# Fitting a minibinder to a helical face of a DUF2383 protein

The target, a DUF2383 domain-containing protein from Bacillota, offers a helical surface where methionine, isoleucine and phenylalanine lie among small hydroxyl-bearing residues and charged ones. A partner for such a site has to match the shape of the nonpolar side chains while accommodating polar neighbours that would otherwise interact with water.

Target sequence: MSKDTLELLKECNAGCKSATNSMEQVQAYVKDSQLRKIIEQYNKEHILIGDECHKILDKAGETEKDPSPMAKTFSWISTEIKMMINDDEKKIADIMVDGCNMGIKALSRYLNEYKEADKESRNLTKKLIRLEQDFMNDLLGYL

Starting binder sequence: MTLEELAEEMLRLLDRMGYLLQYYEFGDFGPDDGDIKEEIEEEFYEAHAEAAELKRMYEEAAQ

Here is the predicted structure of the unmutated complex.
């Protein structure tokens, strides 16, 4: 396994963990049953991609990467403050769309940085980017 | 400060934290840039501490 493949898989897996943490944090505030189902669906999809990354890393004898302490701190306090100020479904969708945009941006930068990553790791990362795009599209009606 | 002013300042601090996080994680650093990265991290946690204090004040004022 190349260094670039390893690093890309670790970041892809960390991205999935960050997304599931964020979705779990806001789920308690969701009142609309349709929005709740959308968030639950995408949470499951993130878990599936994360598990694929985990299996590849585990077979290579590598450990997973958690989101950085700074990234965890930012995600938590950002959602806490935003939900404290306004907890309606529009704000929930806004937070989730912001998370999708940040994820797409970060994952795209990793794809460009880790140029020697293998096809499987690159395809998993692209799959996650598409998932973020699809999630964002399903949230647009709630903005 | 009013609740509205507290909210606006907290949101400004979150924007700054997001910028600092992106700079820290994706900035173009060489081997001699350890001091710069430490300064970015310090600024991030100072903004976090400020935002947390304003959050506490907001919670008290909103009761």
């Amino acid at each position: 396994m190349s260094k670039d493949t390893l690093e890309l898989l670790k970041e892809c897996n960390a991205g999935c963990k960050s997304a599931t943490n964020s979705m779990e944090q806001v789920q308690a505030y969701v009142k609309d049953s349709q929005l709740r189902k959308i968030i639950e669906q995408y949470n499951k999809e993130h878990i599936l991609i994360g598990d694929e990354c985990h299996k590849i890393l585990d077979k290579a004898g590598e450990t997973e990467k958690d989101p950085s302490p700074m990234a965890k701190t930012f995600s938590w306090i950002s959602t806490e403050i935003k939900m404290m100020i306004n907890d309606d479904e529009k704000k929930i969708a806004d937070i989730m769309v912001d998370g999708c945009n940040m994820g797409i941006k970060a994952l795209s930068r990793y794809l460009n940085e880790y140029k020697e990553a293998d096809k499987e790791s690159r395809n998993l990362t692209k799959k996650l980017i598409r998932l973020e795009q699809d999630f964002m599209n399903d949230l647009l009606g709630y903005l | 400060m009013t609740l509205e002013e507290l909210a606006e300042e907290m949101l400004r601090l979150l924007d700054r934290m997001g910028y600092l996080l992106q700079y820290y994680e994706f900035g173009d650093f060489g081997p001699d840039d350890g001091d710069i990265k430490e300064e970015i991290e310090e600024e991030f946690y100072e903004a976090h501490a400020e935002a947390a204090e304003l959050k506490r004040m907001y919670e008290e004022a909103a009761q």

All structures and outcomes here are computational predictions, and none was tested by experiment.

The starting design was a 63-residue minibinder with two helices facing the target. Its first helix ran from the target's Ile85, past Ile81, Ile77 and Phe74, to Met70, and its second returned from Met70 toward Met84. Each mutant carried one substitution and was compared with the incumbent, the best design up to that point.

## 1. E59L

E59L left predicted affinity essentially unchanged. Glu59, on the binder's second helix, rested against the target's Met84, and leucine did the same. A hydrocarbon side chain might seem the more natural partner for methionine, but glutamate's methylene groups may already have supplied what this contact needed. The starting design remained the incumbent.

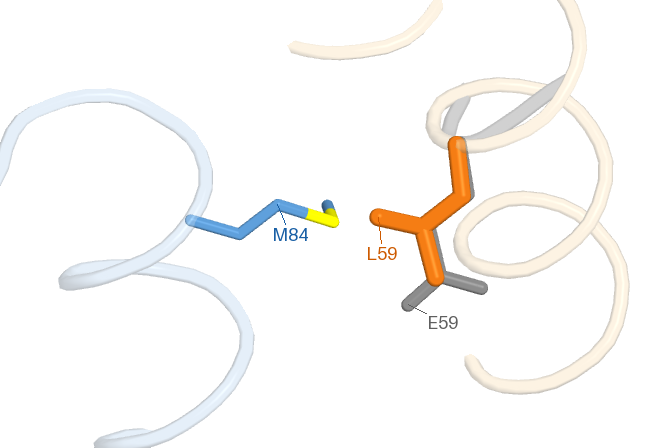
E59L beside Met84, with the old side chain in gray, the new one in orange and the target's residues in blue. These views use one predicted model apiece and draw its polar contacts as dashes; the text follows the consensus of the predictions, so the two can differ.

## 2. Q22G

With Q22G, the prediction hardly moved. Gln22, on the binder's first helix, only grazed the target's Lys105 and Arg109, and glycine made no consistent contact. Those glancing encounters apparently contributed little, and the substitution was not kept.

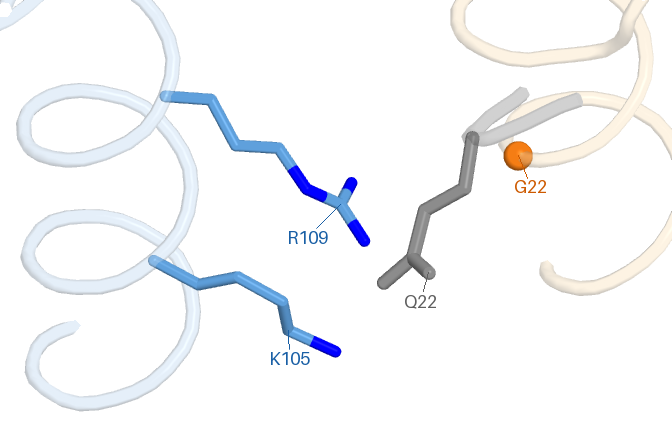
Q22G near the target's Lys105 and Arg109.

## 3. E41A

The E41A mutant came out level with the incumbent in the prediction. Glu41, on the second helix, lay against the target's Met70, which the shorter alanine scarcely reached. The binder also met Met70 through Leu21, Tyr24, Phe44 and Tyr45, which may explain why one contact could be spared. Glu41 stayed.

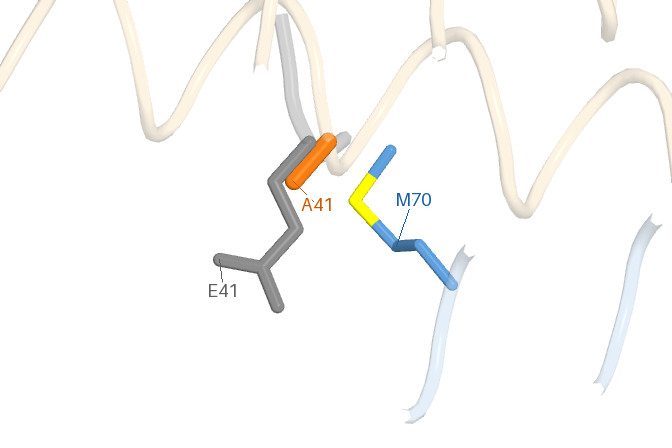
E41A next to the target's Met70.

## 4. E59M

E59M was predicted neither to boost nor to diminish binding. Methionine preserved the contact that the binder's Glu59 made with the target's Met84. Acidic, branched and flexible nonpolar side chains had now performed alike here, suggesting little chemical preference at this end of the second helix. Glutamate was retained.

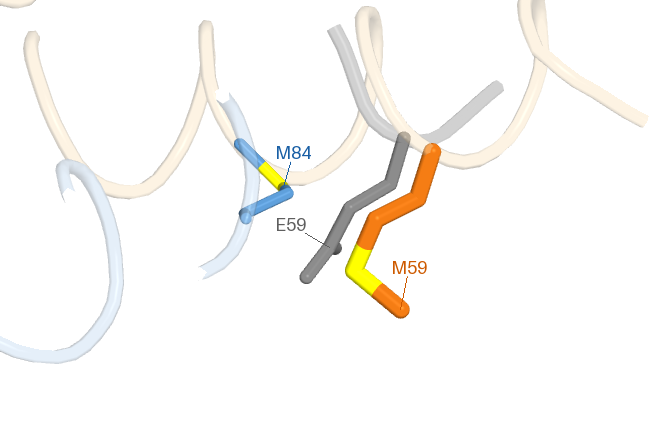
E59M alongside the target's Met84.

## 5. F44L

F44L was predicted to destabilize the complex severely. Phe44, on the second helix, fitted against the target's Met70, Thr73 and Phe74. The leucine mutant could not be placed on the target with confidence, so its contacts could not be read.

Leucine is hydrophobic too, but it is smaller and lacks a flat ring. The likely inference is that this spot depended on phenylalanine's size and shape, with the ring lying between a methionine and another aromatic side chain. The mutant was discarded.

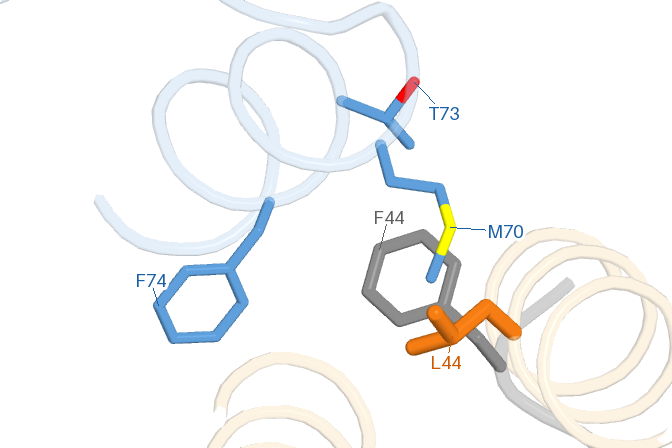
F44L, laid onto the earlier design's pose, with the target's Met70, Thr73 and Phe74.

## 6. Y45R

Predicted affinity held about steady with Y45R. The binder's Tyr45 leaned on the target's Met70 and Thr73, whereas arginine found no lasting partner. Although Tyr45 sat directly after Phe44 and shared some of its partners, its ring appeared dispensable. A list of contacts alone would not have revealed that difference. The incumbent kept tyrosine.

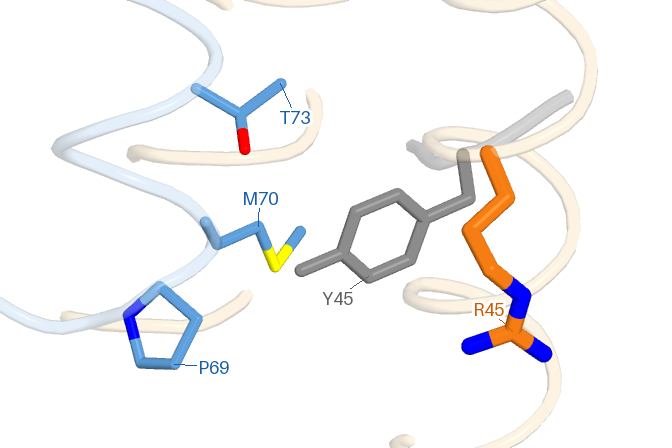
Y45R near the target's Pro69, Met70 and Thr73.

## 7. L14H

L14H decreased predicted affinity. Leu14, midway along the first helix, nestled among the target's Ile77, Ser78, Ile81 and Lys82. Histidine touched Phe74 and Ser78 and formed a hydrogen bond to the serine, but gave up both isoleucines and the lysine.

A polar ring must shed water to enter a largely nonpolar site, and the new hydrogen bond probably did not repay that cost and the lost packing. The substitution was rejected.

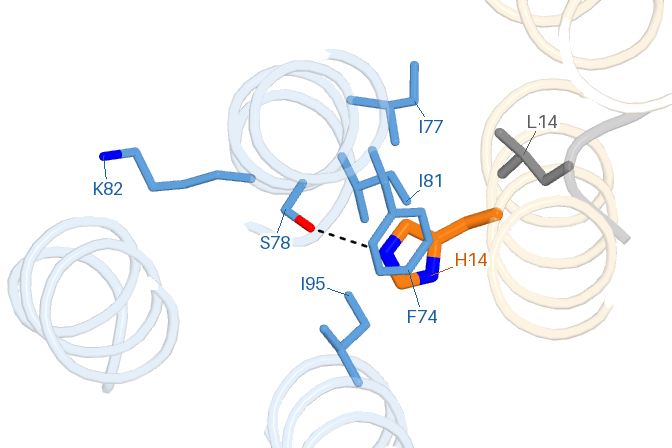
L14H among the target's Phe74, Ile77, Ser78, Ile81, Lys82 and Ile95.

## 8. A51S

A51S made no appreciable difference to predicted binding. Ala51, on the second helix, just brushed the target's Ile81, and serine brushed both Ile77 and Ile81. Neither small side chain engaged the isoleucines closely, which may be why the added hydroxyl was tolerated. Alanine stayed in place.

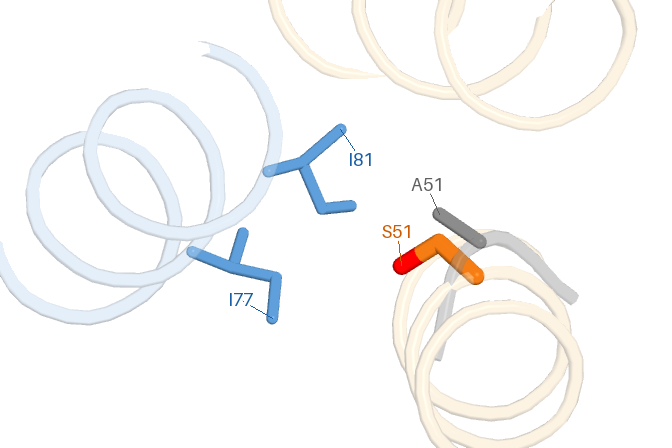
A51S facing the target's Ile77 and Ile81.

## 9. H48S

The prediction put H48S on a par with the incumbent. His48, a helical turn beyond the binder's Phe44, lay across the target's Thr73 and Ile77, and serine kept only faint contact with them. Covering this patch with a ring seemed to be worth little. The mutant was not adopted.

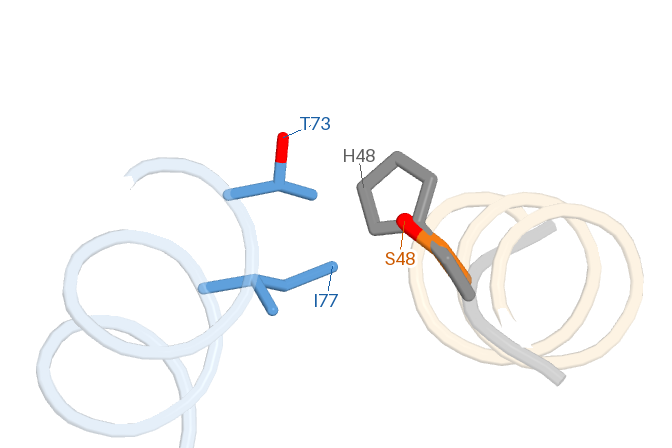
H48S opposite the target's Thr73 and Ile77.

## 10. F26I

F26I left the predicted stability of the complex much as it was. Phe26, at the end of the first helix, reached a separate part of the target made up of Ala106, Arg109 and Tyr110. Isoleucine maintained none of these contacts. The contacts do not explain why that loss cost so little, though this outlying patch may have been secondary. Phe26 was retained.

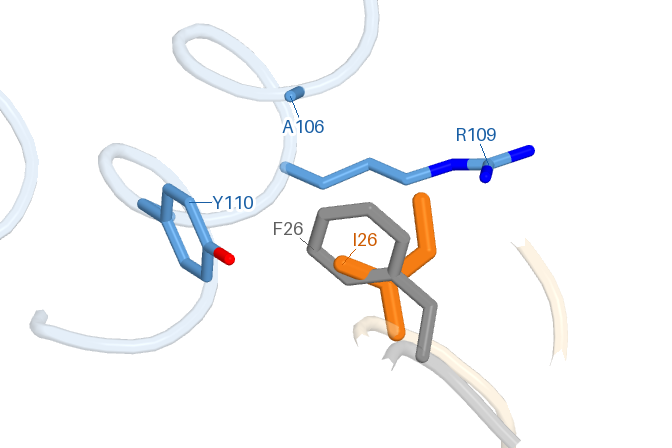
F26I near the target's Ala106, Arg109 and Tyr110.

## 11. H48Y

For H48Y, predicted affinity was about the same. Tyrosine met the target's Thr73 and Ile77, just as the binder's His48 had. A larger ring did no more than a small serine, suggesting that the position had room to spare but little reward for filling it. The incumbent stood.

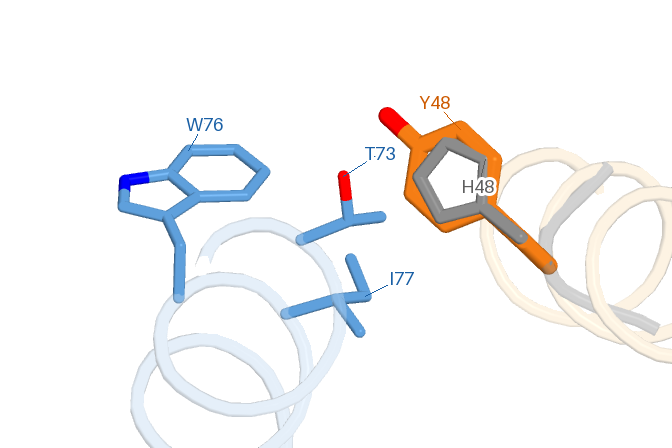
H48Y with the target's Thr73, Trp76 and Ile77.

## 12. Y24V

Y24V came out neither ahead nor behind in the prediction. Tyr24, late in the first helix, sat against the target's Met70, and the much smaller valine still reached it. A modest nonpolar surface was apparently enough on this side of the methionine. The substitution was not carried forward.

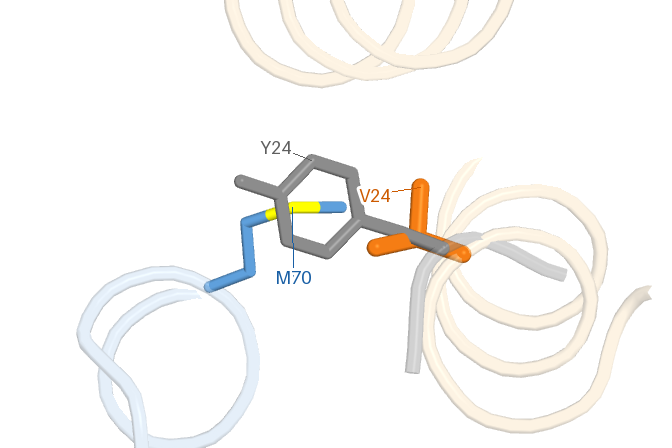
Y24V beside the target's Met70.

## 13. Y24F

Predicted binding was similarly unmoved by Y24F. Phenylalanine removed only the hydroxyl of the binder's Tyr24 and preserved its contact with the target's Met70. Together with the valine mutant, this implied that neither hydroxyl nor ring was required. Tyrosine remained.

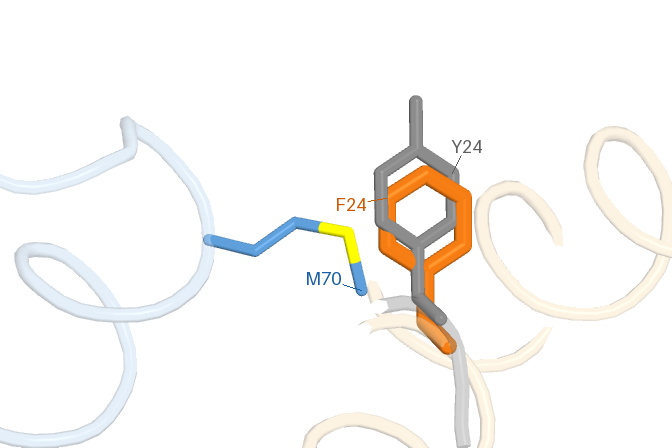
Y24F against the target's Met70.

## 14. L14I

L14I increased predicted affinity. Where the binder's Leu14 had met the target's Ile77, Ser78, Ile81 and Lys82, isoleucine settled against Phe74, Ser78 and Ile81.

The two side chains are isomers, but isoleucine branches closer to the backbone, so the gain probably came from shape. Reaching Phe74 was not sufficient, since histidine had reached it too. Isoleucine did so while staying nonpolar and keeping contact with Ile81. This mutant became the incumbent.

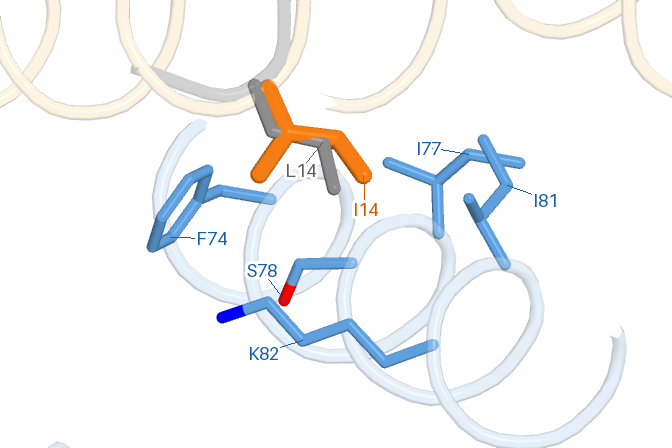
L14I among the target's Phe74, Ile77, Ser78, Ile81 and Lys82.

## 15. A52L

Added to the L14I incumbent, A52L had no clear effect on predicted affinity. Ala52, on the second helix, had no regular partner on the target, while leucine extended to Ile77. At the same time, the binder's Lys55 lost its contact with the target's Ile81. The gain and loss may have cancelled, and alanine was kept.

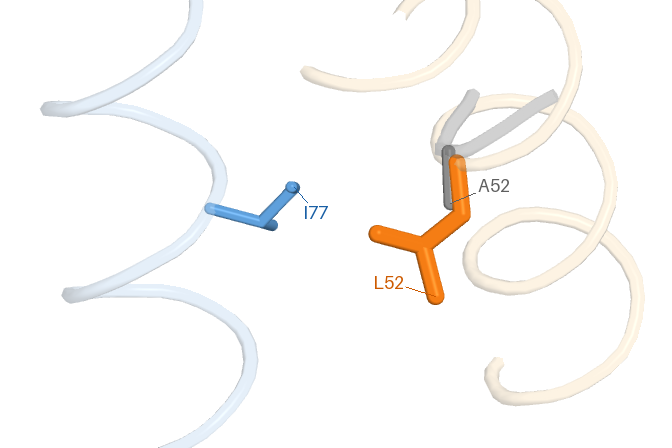
A52L near the target's Ile77.

## 16. H48N

The H48N mutant roughly tied with the incumbent in the prediction. Asparagine preserved the contact of the binder's His48 with the target's Thr73 but let go of Ile77. As with serine, a looser hold on that isoleucine carried no evident penalty. Histidine stayed.

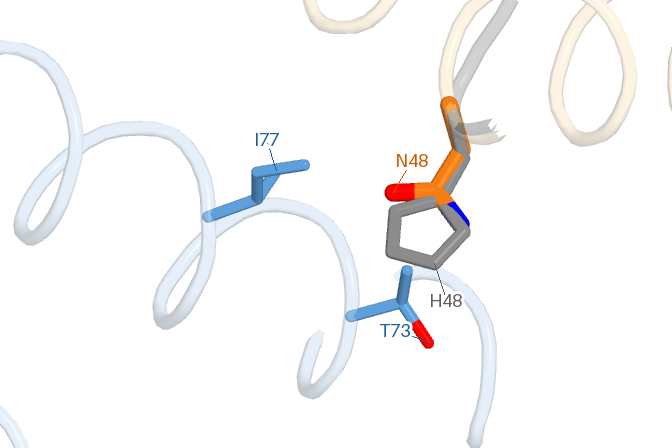
H48N facing the target's Thr73 and Ile77.

## 17. E25M

E25M was predicted to stabilize the complex. Glu25, near the end of the first helix, had formed a hydrogen bond to the target's Ser68, whereas methionine made no persistent contact with the target.

The contacts therefore do not account for the gain. One possibility is that holding a carboxylate near the interface cost more in lost hydration than the hydrogen bond returned. Another is that methionine, which suits helices well, steadied the binder. E25M joined L14I in the new incumbent.

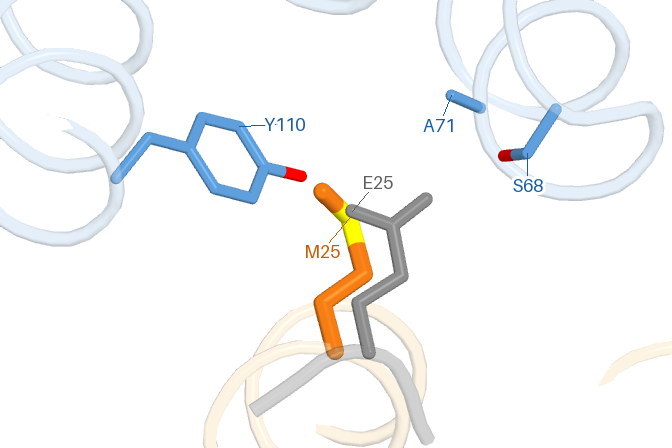
E25M near the target's Ser68, Ala71 and Tyr110.

## 18. H48A

H48A produced no real shift in predicted binding. Alanine only skimmed the target's Thr73 and Ile77, which the binder's His48 had covered. A contact between the binder's Ile14 and Ile77, present in this incumbent, also disappeared. Serine, tyrosine, asparagine and alanine had all matched histidine, marking position 48 as permissive. The incumbent was unchanged.

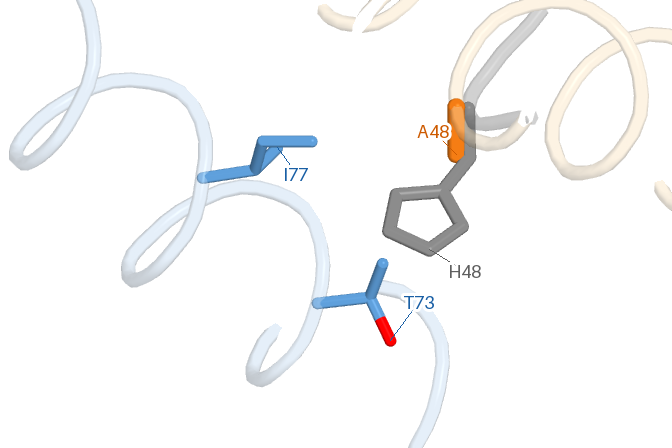
H48A opposite the target's Thr73 and Ile77.

## 19. G27S

G27S came out ahead in the prediction. Position 27 lay in the loop following the binder's first helix, and neither glycine nor serine stayed in touch with the target, so direct contacts offer no explanation. Serine allows fewer backbone conformations than glycine and may have helped to order the loop beside Phe26, though that is conjecture. The substitution was carried forward.

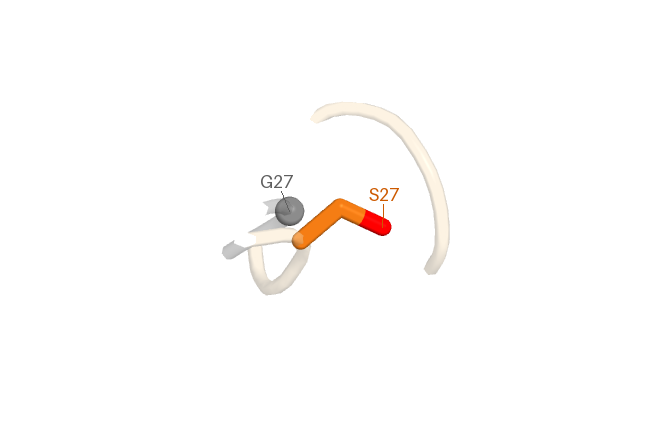
G27S in the binder's loop, with no target residue close enough to be drawn.

## The resulting design

The best design overall combined L14I, E25M and G27S. Its predicted affinity was far higher than that of the starting design, and its interface was modelled with confidence.

Final binder sequence: MTLEELAEEMLRLIDRMGYLLQYYMFSDFGPDDGDIKEEIEEEFYEAHAEAAELKRMYEEAAQ

Most of the original contacts persisted. In addition, the binder's Leu21 and Gln22 now met the target's Met102. The binder's Phe26 lay against Lys105, Ala106 and Arg109, and its backbone formed a hydrogen bond to Arg109. These differences could not be assigned to any one substitution.

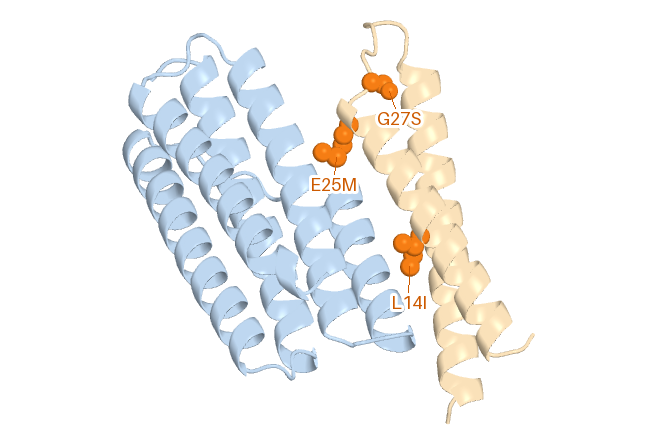
The final complex, with the target in pale blue, the binder in pale orange and the side chains that differ from the start as orange spheres.

## What this target wants from a binder

The predictions favored nonpolar side chains of the right shape along the target's strip from Met70 to Ile85. Two binder positions stood out. Position 44 called for phenylalanine against Met70, Thr73 and Phe74, and position 14 did best with isoleucine against Phe74, Ser78 and Ile81. The binder's Ala7, Met10, Leu11, Met17, Leu21, Lys55 and Tyr58 covered much of the remaining strip, but they were never varied, so their preferences are unknown.

Around the end of the first helix, the predictions preferred methionine to glutamate at position 25 and serine to glycine at position 27, although neither preferred residue consistently touched the target. Binder positions 22, 24, 26, 41, 45, 48, 51, 52 and 59 tolerated the substitutions tried without benefiting from them.

The changes to avoid, by these predictions, were shrinking Phe44 to leucine and placing a polar histidine at position 14. Neither an extra hydrogen bond nor added hydrophobic bulk was by itself a reliable sign of tighter predicted binding.